# Designing a nanobody against a DUF721 protein

The target was a DUF721 domain-containing protein from the Bacteroidota/Chlorobiota group, and the sequence used may represent a single domain of it.

Target sequence: MRRTNTEPLKDVIQRFLKIYGGDRKIKEIKLQNSWANVVGNNVDRQTEFIKISKSTFYVKLNSSVVKHELSMMKSKIIKRLNEEVGETLINEIVFL

The site lay mostly on helices, where hydrophobic side chains sat among polar and charged ones, and extended to a short stretch of strand. The binder was a 112-residue nanobody (VHH), with three binding loops, CDR1 to CDR3, on a supporting framework.

Starting binder sequence: EVQLVESGGGLVQAGGSLRLSCVASGIRVRASILAWYRQPPGNERDWVATIILDYIEYADSVKGRFTVSRDNAKNTLYLQMNSLEPEDTATYYCWDEFSDIWGQGTLVTVSS

Co-folded model of the target and the binder:
Amino acid sequence: MRRTNTEPLKDVIQRFLKIYGGDRKIKEIKLQNSWANVVGNNVDRQTEFIKISKSTFYVKLNSSVVKHELSMMKSKIIKRLNEEVGETLINEIVFL
Amino acid sequence: EVQLVESGGGLVQAGGSLRLSCVASGIRVRASILAWYRQPPGNERDWVATIILDYIEYADSVKGRFTVSRDNAKNTLYLQMNSLEPEDTATYYCWDEFSDIWGQGTLVTVSS
Repeated sequence: MRRTNTEPLKDVIQRFLKIYGGDRKIKEIKLQNSWANVVGNNVDRQTEFIKISKSTFYVKLNSSVVKHELSMMKSKIIKRLNEEVGETLINEIVFL
Repeated sequence: EVQLVESGGGLVQAGGSLRLSCVASGIRVRASILAWYRQPPGNERDWVATIILDYIEYADSVKGRFTVSRDNAKNTLYLQMNSLEPEDTATYYCWDEFSDIWGQGTLVTVSS
């Protein structure tokens, strides 16, 4: 139930889109938002940052053991992340 | 399942400071569209601030006094409130735009 005026939020989102280049950026944010659900909270806590550029998902992890484990699961992780946004947004993961 | 839990509210004298926390589960605070809202007694919920990645905007009434930040390791969004005024008295809520989930709120009372 919404009992609030959403006009300010809509304006903020529109200004953000003008800076960051449109609807694709929102889908990128949603895909990044799904990381914890796909890899689990323990892995998420090891995640320093995420960046998407072109169709590549860049992720920096604080643990080389976790990085190694996830590298063996790239295809599954890519599939799950794309499913969360309902389209194929990324086709590669790079561990930094 | 998305959950948001606010805390840190309380009674503070005018001119004082409080830091509110919003602990999230089911989403990443670093990769969501998150907002703080407040509901003064007897009034509608008013927008306070929004954070999208590193982009942050504030309502004019709190600009310069309130600061949004987050701790990604704790998956927590913060609202630092400085130079509090009686007009800031409200129940404060965090909100996730993607899931349309609200926290239950934390009461801030500013006495003169």

All structures and outcomes here were computed, and none came from an experiment. Residues are numbered sequentially along each chain, without an antibody numbering scheme. Each variant was made from, and compared with, the best design up to that point, called the parent sequence.

## CDR2 and CDR3 on the target helices

The first mutation was E57W, in CDR2. The glutamate had packed against the target's V12 and R15 and formed a salt bridge with R15. Applied to the starting sequence, E57W was predicted to favor binding. Tryptophan gave up the salt bridge but still touched both residues and also reached target F16. Covering more nonpolar surface probably outweighed the lost charge pair, although contacts shifted elsewhere too. This variant became the parent sequence.

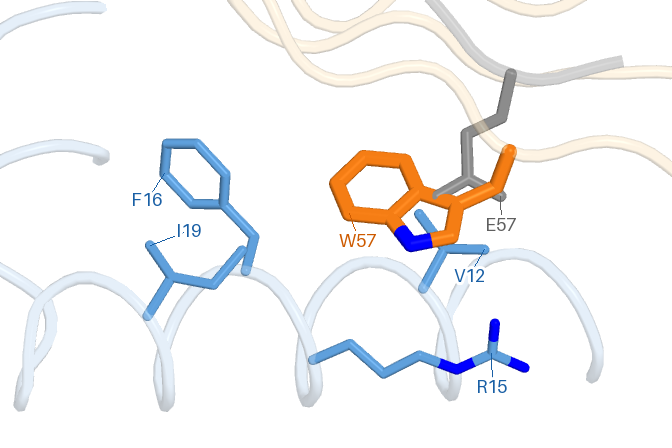
E57W beside target V12, R15, F16 and I19, with the old side chain in gray, the new one in orange and target residues in blue. Each close-up shows one of several predicted models, with close polar atoms joined by dashes; only those that persist from model to model count as bonds in the text.

In CDR3, F98Q replaced a phenylalanine that rested on the target's I29, K30 and N33. For this variant, the predicted binding affinity declined. No reliable bound arrangement emerged, so the new contacts were unknown. A flexible amide was presumably a poor substitute for a ring lying against isoleucine and the hydrocarbon stem of lysine.

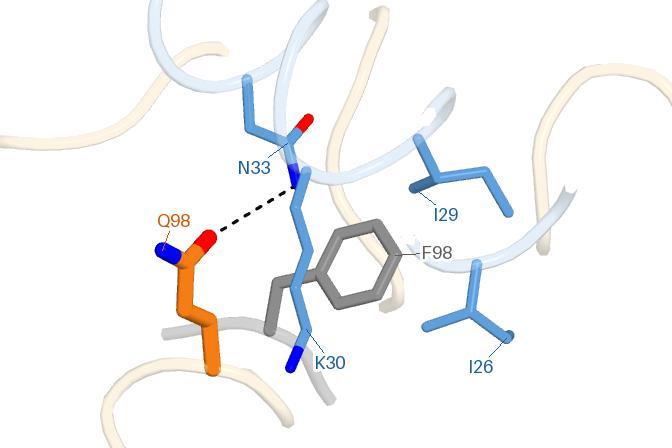
F98Q with target I26, I29, K30 and N33.

F98W put a larger ring against the same target residues, I29, K30 and N33. It greatly weakened the predicted affinity for the target. Again the binder could not be placed with confidence. Aromatic character alone was evidently insufficient, and the indole may have been too bulky for the space. The parent kept F98.

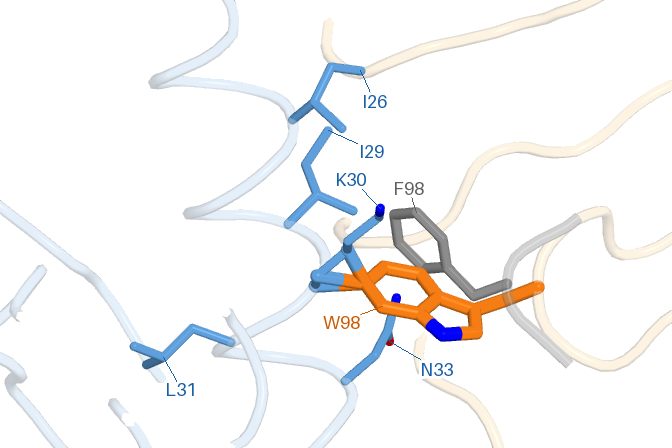
F98W with target I26, I29, K30, L31 and N33.

## CDR1 beside the target's Q32 and N33

A31Y changed a CDR1 alanine that touched target Q32 and hydrogen-bonded through its backbone to target N33. Against the target, this variant was predicted to perform better than the parent. Tyrosine preserved those interactions, added packing on the target's N33 and I50, and made a hydrogen bond to the I50 backbone. A long, neutral side chain with a polar tip plausibly suited the gap between helix and strand. A31Y joined E57W in the parent sequence.

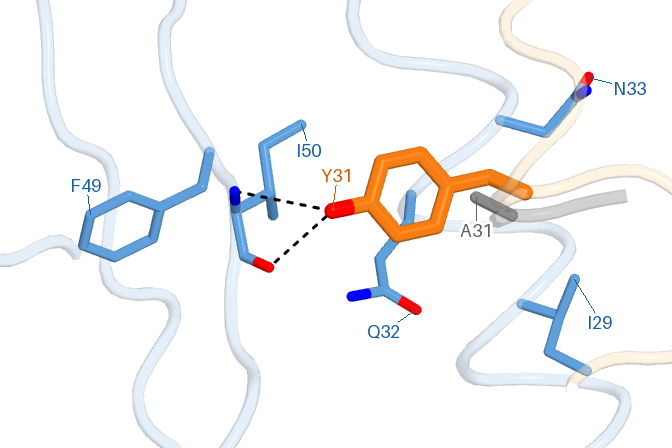
A31Y with target I29, Q32, N33, F49 and I50.

Y31S shortened the side chain that now spanned the target's Q32, N33 and I50. Its predicted effect was to weaken binding. Serine hydrogen-bonded to Q32 and retained the backbone bond to N33, but lost the packing and no longer reached I50. Like alanine, it may have been too small to pack well here.

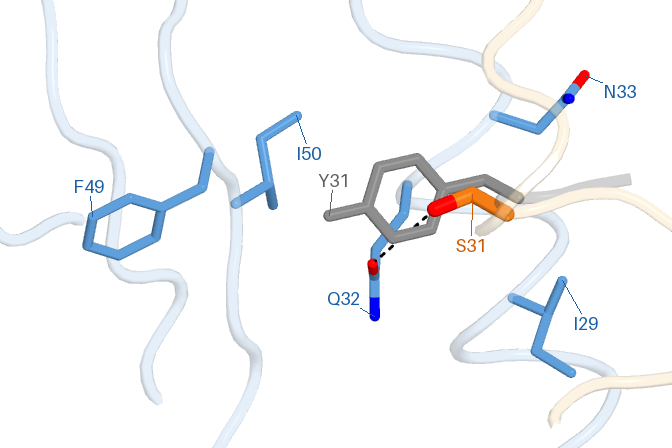
Y31S with target I29, Q32, N33, F49 and I50.

Y31R offered a long, charged side chain in place of the ring on target Q32, N33 and I50. Applied to the parent, it disfavored binding in the model. Arginine packed on all three, hydrogen-bonded to the Q32 backbone and formed a salt bridge with target D44. However, the bond to the I50 backbone disappeared, and binder R28 lost its bonds to the backbone of target D44 and T47. The two arginines may have competed for one region, so a new salt bridge need not be a net gain.

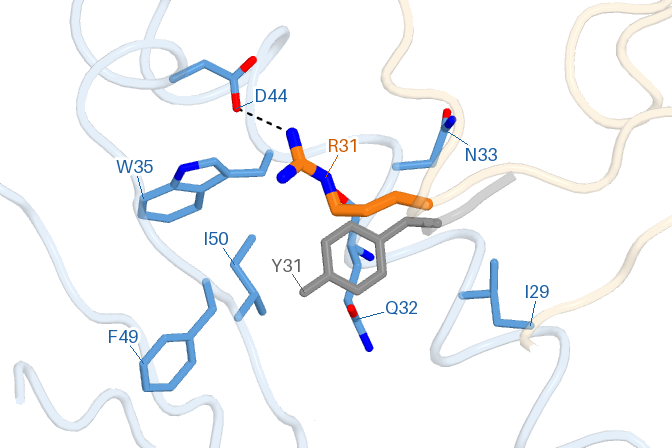
Y31R with target I29, Q32, N33, W35, D44, F49 and I50.

## CDR3 and CDR1 around the target's N33 and D44

F98Y added a hydroxyl to the CDR3 ring that lay on target I29, K30 and N33. For this variant, the computed affinity fell. Tyrosine packed only on K30, and binder Y31 lost its backbone bond to target N33, while binder R28 gained one. Together with glutamine and tryptophan, this suggested a spot closely fitted to phenylalanine's size and nonpolar character.

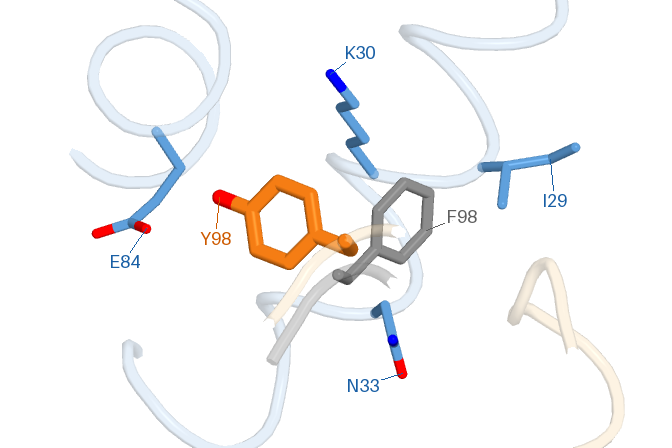
F98Y with target I29, K30, N33 and E84.

R28I removed the CDR1 arginine that formed a salt bridge with target D44 and hydrogen-bonded to the backbone of D44 and T47. The mutation lowered the predicted affinity. Isoleucine only grazed the target's Q32, N33, D44 and I50, and binder Y31 lost its backbone bond to N33. A short hydrocarbon side chain could supply neither the charge nor the hydrogen bond donors, which likely explained the loss.

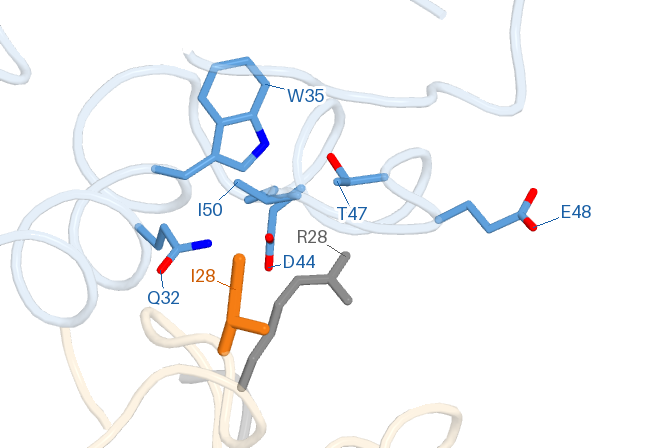
R28I with target Q32, W35, D44, T47, E48 and I50.

R28N+Y31S changed two CDR1 residues together: the arginine bonded to target D44 and T47, and the tyrosine on target Q32, N33 and I50. This variant was predicted to perform far worse than the parent, and it yielded no dependable model of the complex. Y31S alone had cost less, suggesting that losing the arginine added to the damage, though R28N was never tried by itself.

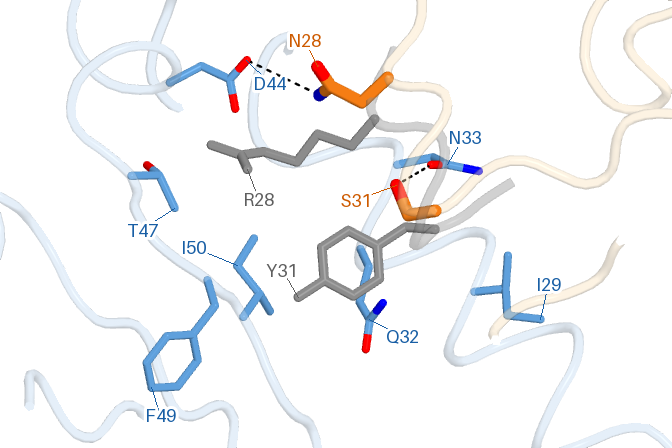
R28N+Y31S with target I29, Q32, N33, D44, T47, F49 and I50.

## CDR2 and CDR1 around the target's F16 and I29

L53I altered a CDR2 leucine that packed on the target's F16, Y20, K25 and I29. Its computed effect was to weaken binding. Isoleucine kept three of these partners but lost Y20. Because it branches closer to the backbone than leucine does, its shape may have limited its reach across this largely nonpolar patch.

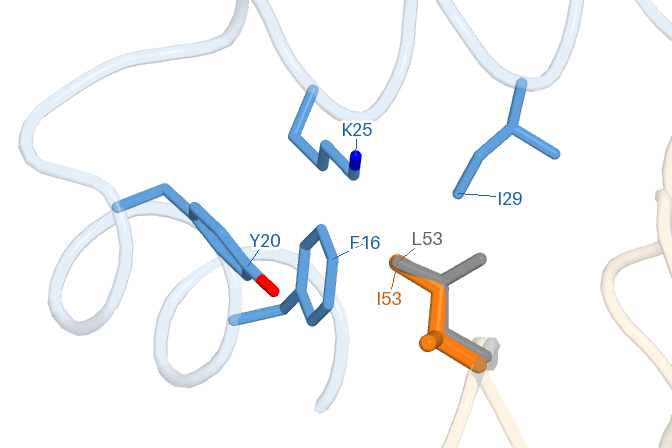
L53I with target F16, Y20, K25 and I29.

Y31K substituted lysine for the CDR1 tyrosine on target Q32, N33 and I50. Applied to the parent, it was predicted to disfavor binding strongly. The binder's placement was too uncertain for contacts to be read. Since arginine had also done poorly, positive charge seemed unwelcome here, perhaps because binder R28 was close by.

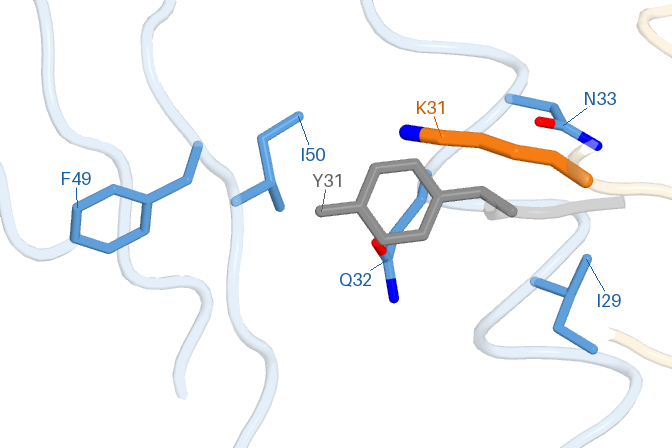
Y31K with target I29, Q32, N33, F49 and I50.

I33R changed a CDR1 isoleucine that made only glancing contact with target L9 and I26. For this variant, the predicted affinity dropped sharply, and no trustworthy pose was found. Light contact did not mean free space: a large charged group among hydrophobic residues would be costly to bury and might also disturb the loop.

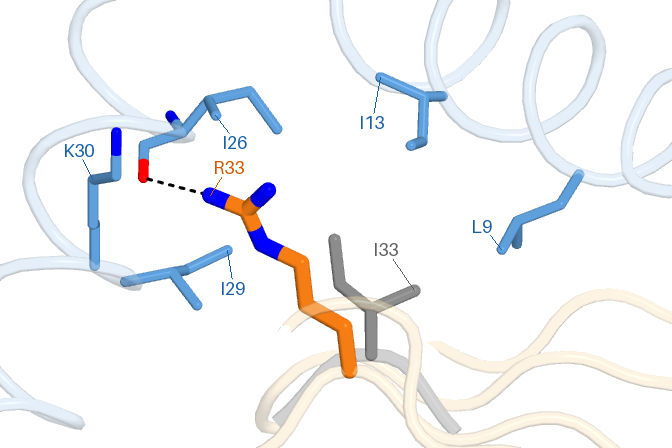
I33R with target L9, I13, I26, I29 and K30.

L53R introduced a charge where the CDR2 leucine met target F16, Y20, K25 and I29. It severely weakened the modelled affinity and left the bound arrangement unresolved. Arginine was probably mismatched with the nonpolar surface and may also have been repelled by K25.

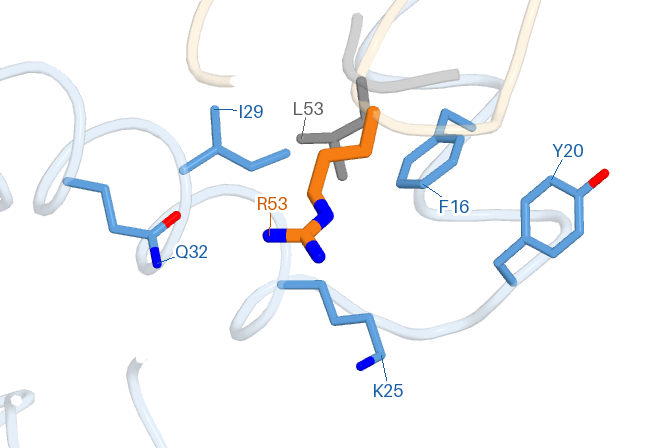
L53R with target F16, Y20, K25, I29 and Q32.

I52V trimmed one carbon from a CDR2 isoleucine that packed on target F16. Against the target, this variant was predicted to perform far worse than the parent. Valine still touched F16, and no contacts changed elsewhere, so the contacts did not explain the size of the loss.

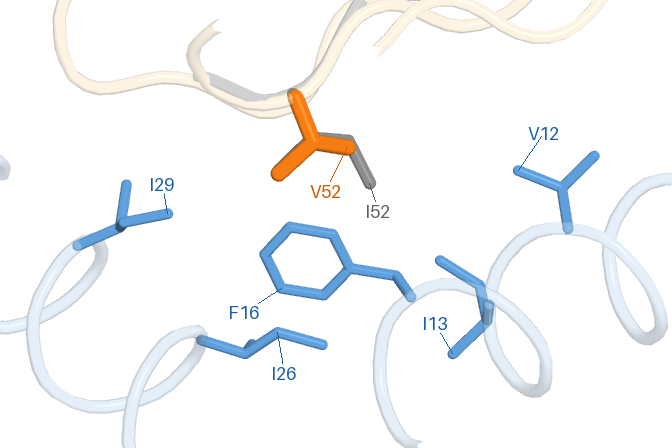
I52V with target V12, I13, F16, I26 and I29.

Y31N placed a small amide where tyrosine touched target Q32, N33 and I50. Its predicted effect was to leave binding about as it was. Asparagine packed on Q32 and kept the backbone bond to N33 without reaching I50, while binder S32 lost a hydrogen bond to target N33. Reaching I50 was therefore apparently not essential, and the contacts did not show clearly why asparagine fared better than serine. The parent retained Y31.

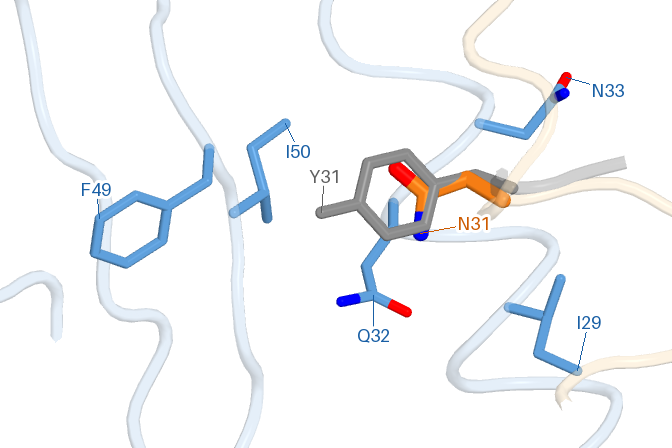
Y31N with target I29, Q32, N33, F49 and I50.

## CDR2 and CDR3 along the target's helical face

L53M+E97Y combined mutations in two loops. In CDR2, L53 had packed on target F16, Y20, K25 and I29, while in CDR3, E97 had scarcely brushed target L9. Applied to the parent, the pair was predicted to favor binding. The binder shifted, with M53 on target Y20 and I29 and Y97 on target I13 and L17. Binder I33 also reached L17, and binder R30 bonded to the backbone of target E48. Binder R28 traded its bonds to the target's D44 and T47 backbone for one to N33.

Replacing a carboxylate with a ring beside hydrophobic residues may have helped, as may methionine's flexibility, but neither mutation was tested alone. Both were carried forward.

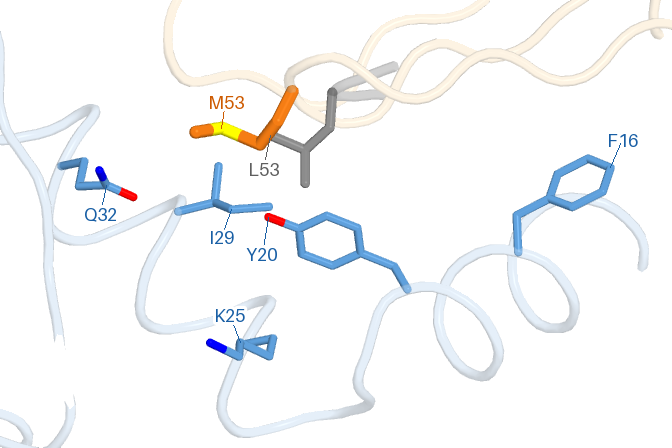
The L53M mutation of this pair, with target F16, Y20, K25, I29 and Q32.

Y97F removed the hydroxyl from the ring that packed on target I13 and L17. For this variant, the predicted affinity held roughly steady. The binder moved again, leaving phenylalanine on target L9 and I13. Binder R28 regained its bonds to the target's D44 and T47 backbone, while binder I33 lost target L17. The hydroxyl seemed dispensable, with either ring finding nonpolar partners, and the parent kept Y97.

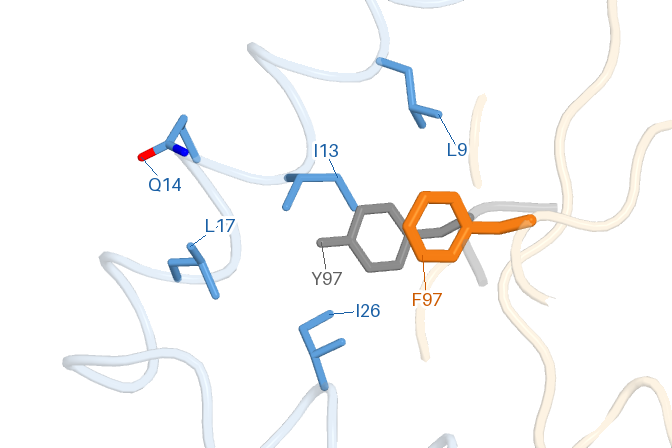
Y97F with target L9, I13, Q14, L17 and I26.

## The whole interface

The best design carried A31Y+L53M+E57W+E97Y. It was predicted to bind far better than the starting nanobody, with moderate confidence in the modelled interface.

Final binder sequence: EVQLVESGGGLVQAGGSLRLSCVASGIRVRYSILAWYRQPPGNERDWVATIIMDYIWYADSVKGRFTVSRDNAKNTLYLQMNSLEPEDTATYYCWDYFSDIWGQGTLVTVSS

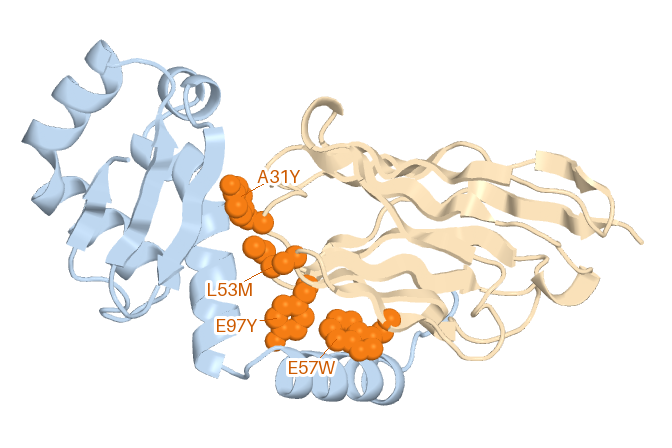
The final complex, with the target in pale blue, the binder in pale orange and side chains that differ from the start as orange spheres.

The predictions favored well-fitted hydrophobic side chains across the target's helices. These included tryptophan at binder position 57 against target F16 and I19, isoleucine at 52 against F16, L17 and Y20, and phenylalanine at 98 against I26, I29 and K30. Position 33 suited isoleucine, and position 53 suited leucine or, alongside Y97, methionine. At 97, tyrosine and phenylalanine served about equally against target I13. The binder's framework residues Y37, R45 and W102 covered target L9, though their contribution was not tested.

At the polar edge, the predictions favored arginine at binder position 28, paired with target D44, and tyrosine or asparagine at 31, beside target Q32 and N33. They argued against positive charge at binder positions 31, 33 and 53, against removing R28, and against even the conservative mutations I52V, L53I and F98Y.